# Designing a minibinder for a lysophospholipase

The target is lysophospholipase L1 from Eubacterium pyruvativorans.

Target sequence: MKNVLCYGDSNTWGYIPGKGGERYDWKTRWTGRLQDLLGDDCHVIEEGLNSRTTVFDDPVKGYKSGLAYLPPCLASHKPLDLVIVMLGTNDLHERFGMNAYNVGEAMKRLVEEILHSGCGADGKAPAVLLVSPVRILETVMDNFIGQEMGASCVEKSRGLSQQIKRIADLEGISFFDAESAVCADPADGVHMNSDAHAALAGALCPVVQKILRNVSK

Starting binder: GKVKARPTVFVFDDNGSLINVIDLADVVIDDLEDGDTIELTVEGETITFTVVLVNGSSIVVYAEVELDDDELLYVVIFHFDDDDDDDDDD

Predicted starting complex, target first:
Amino acid sequence: MKNVLCYGDSNTWGYIPGKGGERYDWKTRWTGRLQDLLGDDCHVIEEGLNSRTTVFDDPVKGYKSGLAYLPPCLASHKPLDLVIVMLGTNDLHERFGMNAYNVGEAMKRLVEEILHSGCGADGKAPAVLLVSPVRILETVMDNFIGQEMGASCVEKSRGLSQQIKRIADLEGISFFDAESAVCADPADGVHMNSDAHAALAGALCPVVQKILRNVSK
Amino acid sequence: GKVKARPTVFVFDDNGSLINVIDLADVVIDDLEDGDTIELTVEGETITFTVVLVNGSSIVVYAEVELDDDELLYVVIFHFDDDDDDDDDD
Repeated sequence: MKNVLCYGDSNTWGYIPGKGGERYDWKTRWTGRLQDLLGDDCHVIEEGLNSRTTVFDDPVKGYKSGLAYLPPCLASHKPLDLVIVMLGTNDLHERFGMNAYNVGEAMKRLVEEILHSGCGADGKAPAVLLVSPVRILETVMDNFIGQEMGASCVEKSRGLSQQIKRIADLEGISFFDAESAVCADPADGVHMNSDAHAALAGALCPVVQKILRNVSK
Repeated sequence: GKVKARPTVFVFDDNGSLINVIDLADVVIDDLEDGDTIELTVEGETITFTVVLVNGSSIVVYAEVELDDDELLYVVIFHFDDDDDDDDDD
């Protein structure tokens, strides 16, 4: 049994685009589809939280720091063979003052926490896969999310893939570019629809299988 | 039936890290199901792919290809675009 932790935000939680907080069913979300595709040899553990950031605790929303929750999360689910991290979108709220390069540096903190956790098999580090999130579409400014995040989020999001890949390369870990594979739904400009969830899971399945075979070696 | 689809190819190295993204010209494909295979030519090489998922407006296939000392993973996503603004892809 291989344990795969999926650590993410609202696109992992399964927020339905434009629906004001409604959630896709488990079998629709990319984590649940990935579980089905991987079969009984893997156990997918979903840790998606609406508005989760890499490192900032959000003083407006509270309890959103990915870094603050990551240690107890890893300890609660160990042993972990793989941790998949898809974060960075919410760091682009203007109140945090982040650019894409800074999000990369924050991601490095998360990766190092995982790699130094001892939460893999036999007290080793889990494998890590960084997934860069979809870019934010201009349509975000047609709804309340754009008012909350501020208009700079659109352009800054276009830099996330490059910066997250830079960190994956520096840390010697795996990377997948969800921005090149799927898109946000224009209904709110941020969240993936059910077809995007399915396509992401489909693409990740063979990548996860390849990584897990290397862990077994 | 046959459908017109736009494939995007993702290439992963031996460690499972993405090293290349290749957009292919539109192709016409038959109905596919889980476990089916399809041949595609990628950069002059014909590769046999296995279906991972068929859903909504997408089909995902993969193949493992040995090159020298490396085992590469090719993942291909077929997108079936429509002109509806509600589903506009970038």

All structures and binding effects described here are computational predictions; none has been measured.

## The loop at position 14 and the binder's sheet

Consider D14S, which is predicted to weaken binding greatly relative to the starting design, our first reference. The binder's D14 sits in a loop, forming a salt bridge with target K210 and a backbone hydrogen bond to target N214. Serine has no charge to offer the lysine, but the variant cannot be placed reliably, so that explanation is tentative.

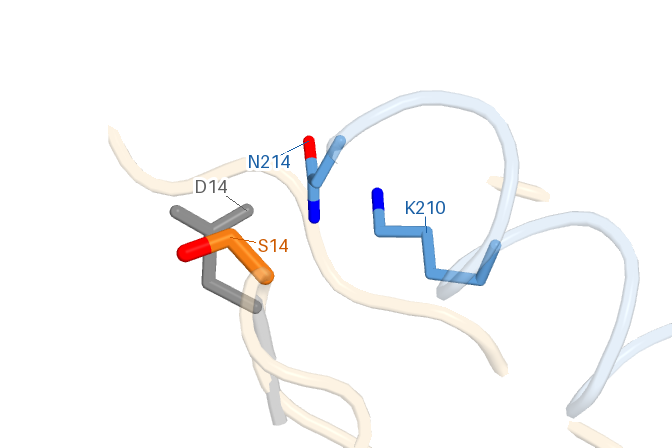
D14S beside target K210 and N214, with the old side chain gray, the new one orange and target residues blue. Only one of the repeated predictions is pictured each time, with dashes for its possible hydrogen bonds; only those that persist from model to model count as bonds in the text.

Predicted affinity following L53Y/S57A/S58V/D90N turns out much lower. In the binder's fifth strand, tyrosine 53 keeps target A198 but loses the G202 contact that leucine makes. A57 gives up a hydrogen bond to target D195, which binder N55 takes over, and binder V52 leaves target L37. V58 gains contact with target A199, while position 90 stays unengaged. The aromatic ring may fit this shallow helical surface poorly, though no substitution is isolated.

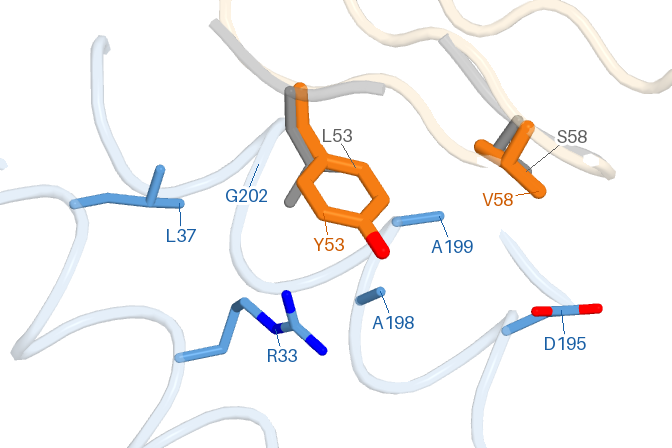
L53Y and S58V with target R33, L37, D195, A198, A199 and G202.

Modeling suggests that, upon D14R/S58T/E71F/D89E, the binder loses much of its affinity. No dependable complex emerges. In the reference, both D14 and E71 engage target K210, and arginine would bring a like charge near that lysine, but the other substitutions may contribute.

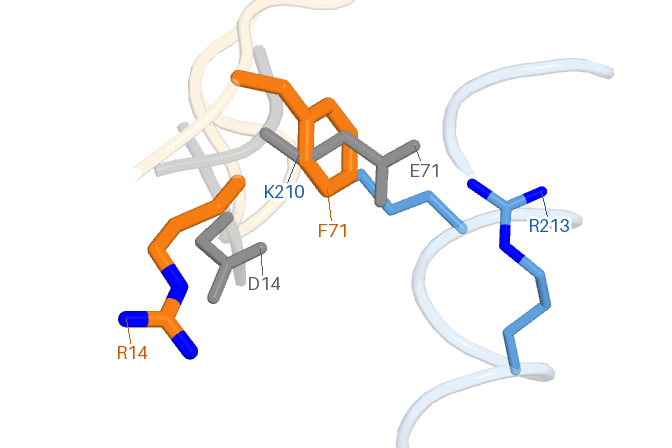
D14R and E71F near target K210 and R213.

Take V60H/V75I/D89E/D90T, which is expected to worsen binding sharply. The binder's V60 rests on target G202, and its V75 on A203 and P206. Such small helix residues allow a close approach, so larger side chains might hold the sheet away. The variant's placement is too uncertain to confirm this.

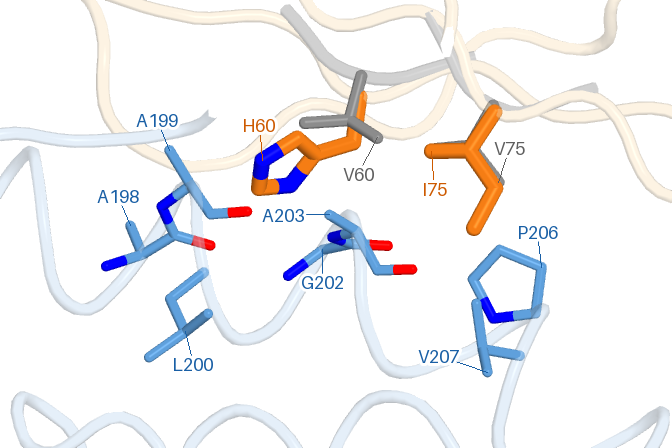
V60H and V75I laid onto the reference pose, near target A199, G202, A203 and P206.

## The tail and the strands

With D89G, computed affinity comes out lower. Neither aspartate nor glycine at this position in the binder's acidic tail touches the target consistently, so the contacts do not explain the result.

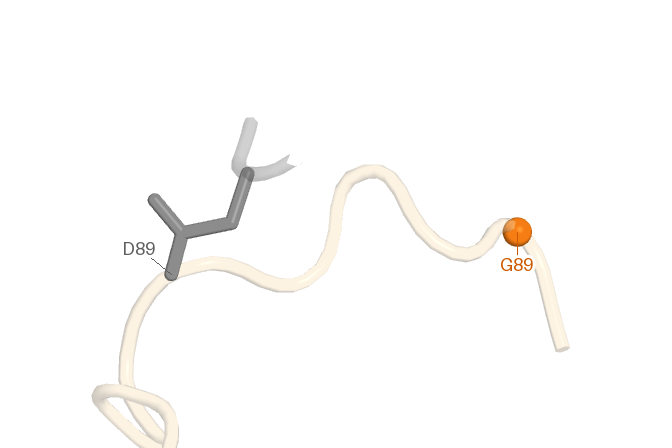
D89G, with the old binder laid onto the new pose and no target residue near enough to draw.

Upon N55K/L73D/V75W/H79I, the modeled binder loses a great deal of affinity, and its position becomes uncertain. In the reference, N55 touches target A198 and H79 hydrogen-bonds to the backbone of target A181. Between them in sequence, L73 covers target P206, V207 and K210, next to V75. Adding a charge and a bulky ring to this largely nonpolar patch is plausibly costly.

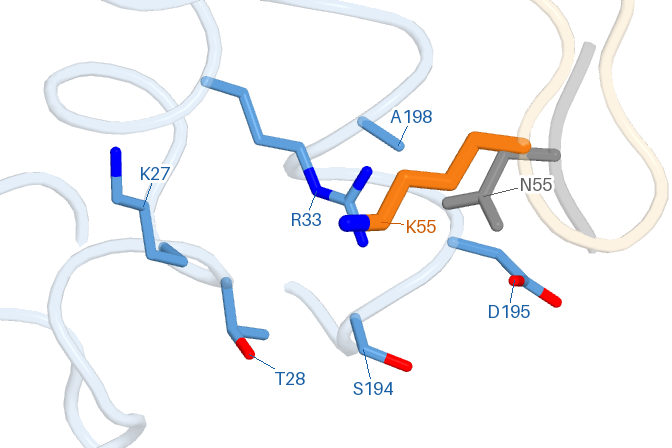
N55K laid onto the reference pose, near target R33, D195 and A198.

Consider T8L, which strongly worsens predicted binding. Threonine in the binder's first strand only grazes target S180, and leucine makes no lasting contact. The binder shifts, however: its L18 loses a backbone hydrogen bond with target F175, and its V75 leaves target P206. Threonine favors strands, so its role may be structural.

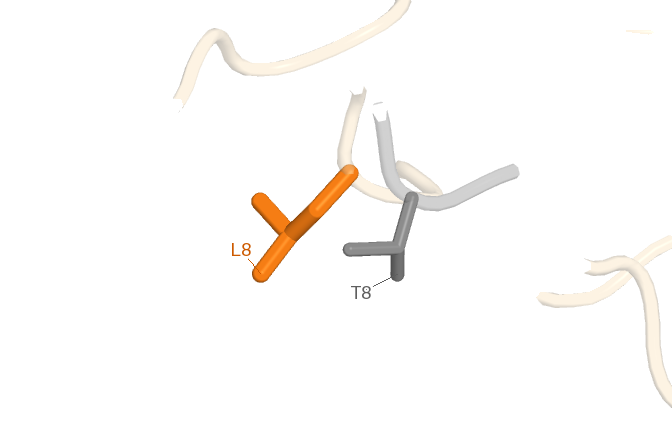
T8L, with the old binder laid onto the new pose and no target residue within drawing range.

## The loop beside the target's strand

Predicted affinity following D14S/N15T/I77F/D90Q is far lower, with no trustworthy pose. The reference's N15 makes a backbone hydrogen bond to target S174, and its I77 fits against target A181 and A203, where phenylalanine could be too large. Since D14S alone already causes a large predicted loss, we learn little about the others.

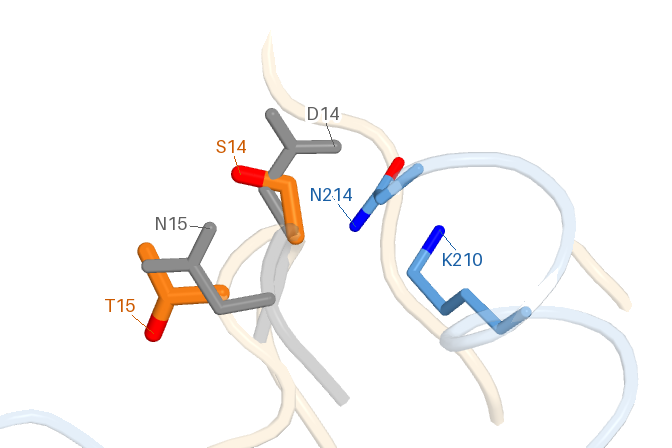
N15T and D14S laid onto the reference pose, with target K210 and N214.

Modeling suggests that, upon S17V/L18Q/D23R/S58V, the binder gains affinity. Like leucine, Q18 pairs its backbone with target F175 and lies against F175 and D177. It also reaches F176 and hydrogen-bonds to the D177 backbone; glutamine suits an exposed strand edge because it combines a nonpolar stem with a polar tip.

The binder's V58 settles against target D195 and A199, which serine scarcely engaged, while V17 only brushes the target and R23 makes no stable contact. Binder G16 gains a backbone hydrogen bond with target F175, although a few contacts elsewhere lapse, including binder S57's bond to target D195. The credit cannot be divided, and all four substitutions pass into the new reference.

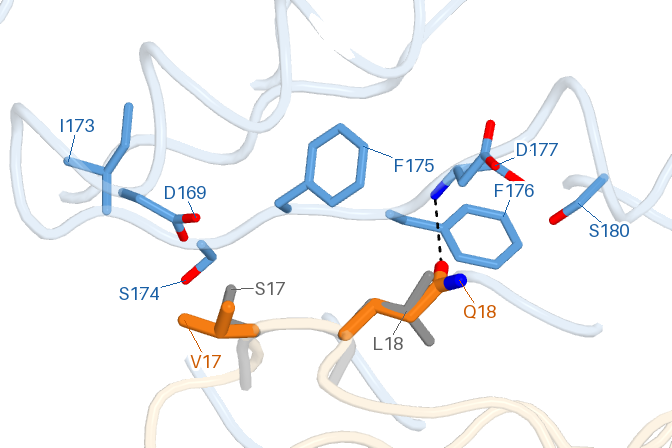
L18Q and S17V beside target I173, S174, F175, F176 and D177.

Now take D14E/V58E/E64L/L73M, which is expected to weaken binding severely. No reliable pose is found. On chemical grounds, E58 would set an acid beside target D195, and L64 cannot keep the glutamate's salt bridge to target R213. Even the milder D14E and L73M alter the side chains meeting target K210.

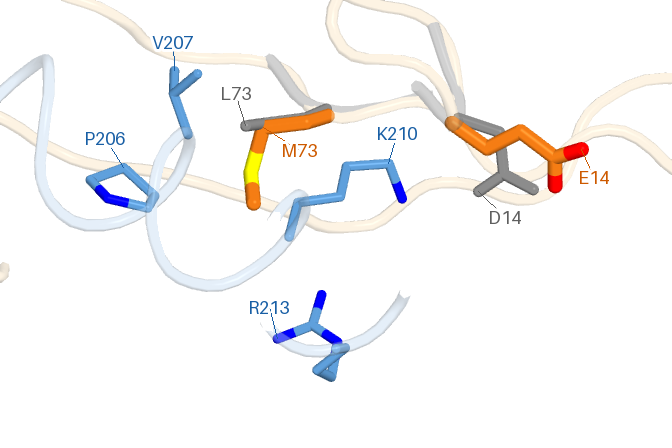
L73M and D14E laid onto the reference pose, near target P206, V207, K210 and R213.

After N15H, computed affinity turns out much lower. Histidine preserves the backbone hydrogen bond to target S174, but the binder's G16 and Q18 both lose their backbone pairing with target F175. New contacts elsewhere evidently do not compensate. Asparagine readily adopts turn conformations and may shape the loop for this pairing.

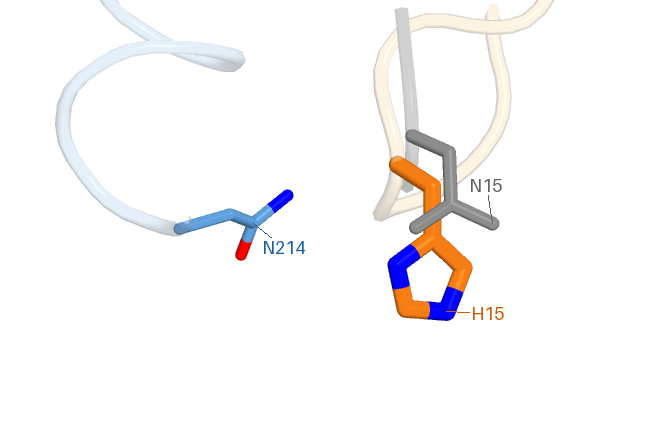
N15H with target N214.

The models indicate that, upon F12Y/V17Y/L53Q/Y62P, affinity falls steeply. Hydrogen bonds appear: binder Y12 to the target's F175 backbone, Y17 to D169, and Q53 to the A198 backbone. Yet position 53 loses its nonpolar fit on target A198 and G202, P62 abandons target P206, and binder G16 no longer pairs with F175. Proline, lacking a backbone NH, may also disrupt the binder's sixth strand. Extra hydrogen bonds do not guarantee a better design.

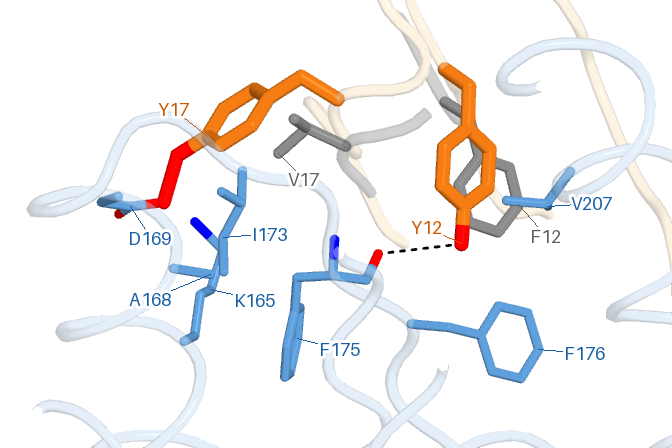
F12Y and V17Y near target D169, I173, F175, F176 and V207.

## The target helix around P206 and K210

Consider L73K, which is predicted to impair binding heavily and leaves the pose unresolved. This isolates the binder leucine that covers target P206, V207 and K210. Lysine would put a positive charge on a nonpolar patch and beside another lysine.

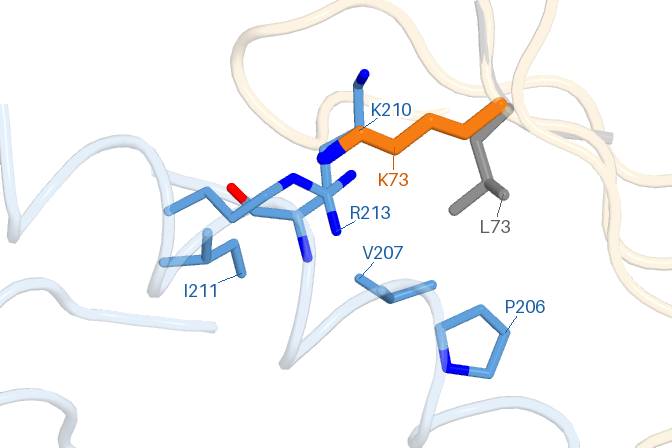
L73K laid onto the reference pose, near target P206, V207, K210 and R213.

Modeled affinity following V17Q/Q18F/E64D/V75N is far lower, again without a credible pose. F18 cannot make glutamine's side-chain hydrogen bonds, D64 has less reach toward target R213, and N75 puts a polar group where valine meets target A203. Any of these could matter.

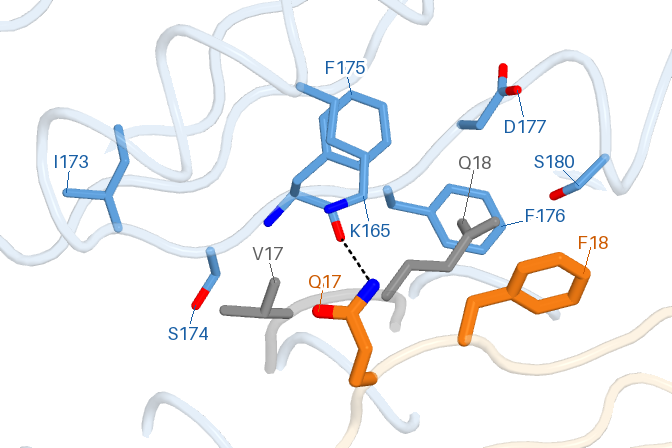
Q18F and V17Q near target I173, S174, F175, F176 and D177.

Upon L73N, the binder is predicted to lose much of its affinity and cannot be positioned with confidence. Asparagine is neutral, so charge repulsion cannot explain both this design and L73K. The likelier common cause is the loss of leucine's hydrophobic cover over target P206 and V207.

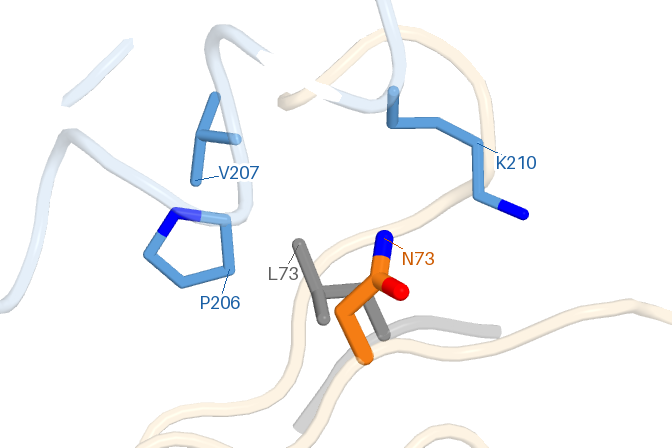
L73N with target P206, V207 and K210.

Take L53E/S57Y/L73I/I77V, which worsens computed binding greatly. The binder's E53 trades target A198 and G202 for a salt bridge with target R33, and Y57 leans on target D195. I73 keeps only target K210, while the shorter V77 hardly reaches target A181, A199 and A203. The combined loss of nonpolar contact probably outweighs the additions.

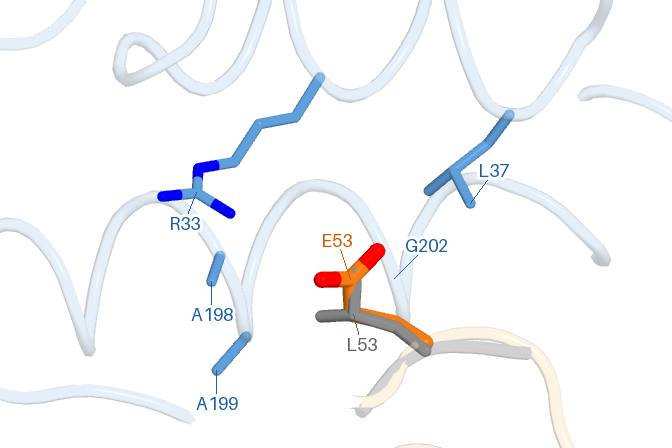
L53E near target R33, L37, A198, A199 and G202.

Predicted affinity following D14R alone is lower. Arginine keeps the backbone hydrogen bond to target N214 but loses the salt bridge and side-chain contact with target K210, and binder Q18 slips off target F176. As with D14S, removing the acid with nothing to replace its contact appears costly.

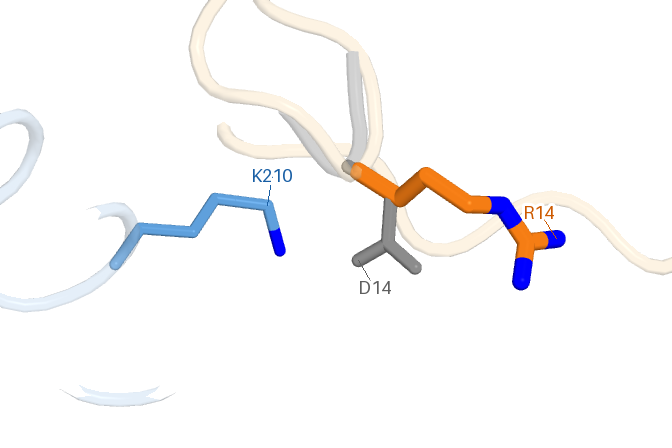
D14R beside target K210.

Modeling suggests that, upon G16L, the binder gains affinity. Leucine retains glycine's backbone pairing with target F175 and extends onto target V207, K210 and I211, apparently filling hydrophobic space that glycine leaves open. Binder Q18 adds a hydrogen bond to target S180, and binder V52 reaches target P206. D14 loses its contacts with target K210 and N214, while binder E64 takes up a salt bridge to K210, so the D14 bridge is dispensable in this setting. G16L is kept.

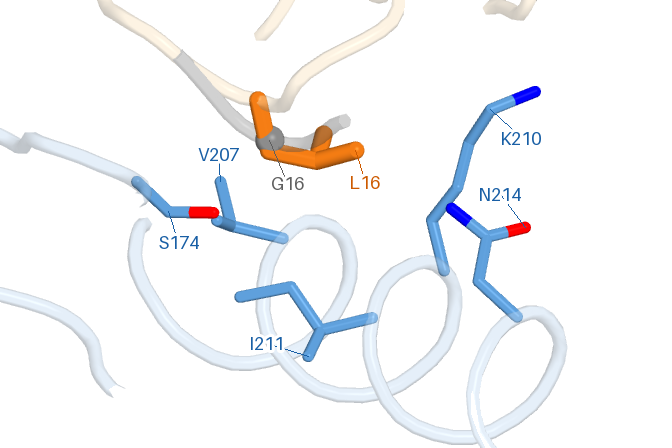
G16L with target S174, V207, K210, I211 and N214.

## The interface as a whole

The best design carries G16L/S17V/L18Q/D23R/S58V. It has a confidently modeled interface and is predicted to bind far better than the starting design.

Final binder: GKVKARPTVFVFDDNLVQINVIRLADVVIDDLEDGDTIELTVEGETITFTVVLVNGSVIVVYAEVELDDDELLYVVIFHFDDDDDDDDDD

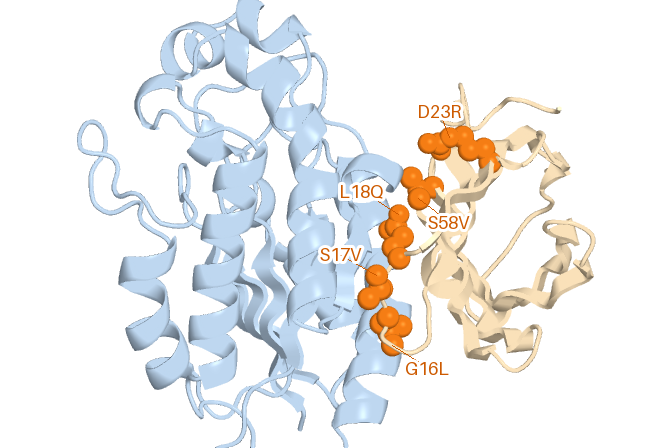
The final complex, with the target pale blue, the binder pale orange and side chains that differ from the start as orange spheres.

The predictions favor a binder that pairs with the target's strand and covers the neighboring helix. At the strand, binder positions 16 and 18 hydrogen-bond to the F175 backbone, seemingly supported by N15. Leucine suits position 16, reaching target V207 and I211, and glutamine fits position 18, beside target D177 and S180. Binder F10 and F12 provide aromatic cover over target S180, A181, F176 and V207.

Along the helix, the predictions favor aliphatic side chains at binder positions 52, 53, 58, 60, 73, 75 and 77, with Y62 against target P206. The evidence is clearest for L73; the others are untested or changed only in combination. Acidic partners suit target K210 and R213, a role that E64 fills in the final design.

The models argue against polar residues at binder position 73, serine or arginine at 14, histidine at 15, leucine at 8 and glycine at 89. More tentatively, they disfavor bulky rings against the target's small helix residues, proline within the binder's sheet, and polar contacts gained at the expense of a close nonpolar fit.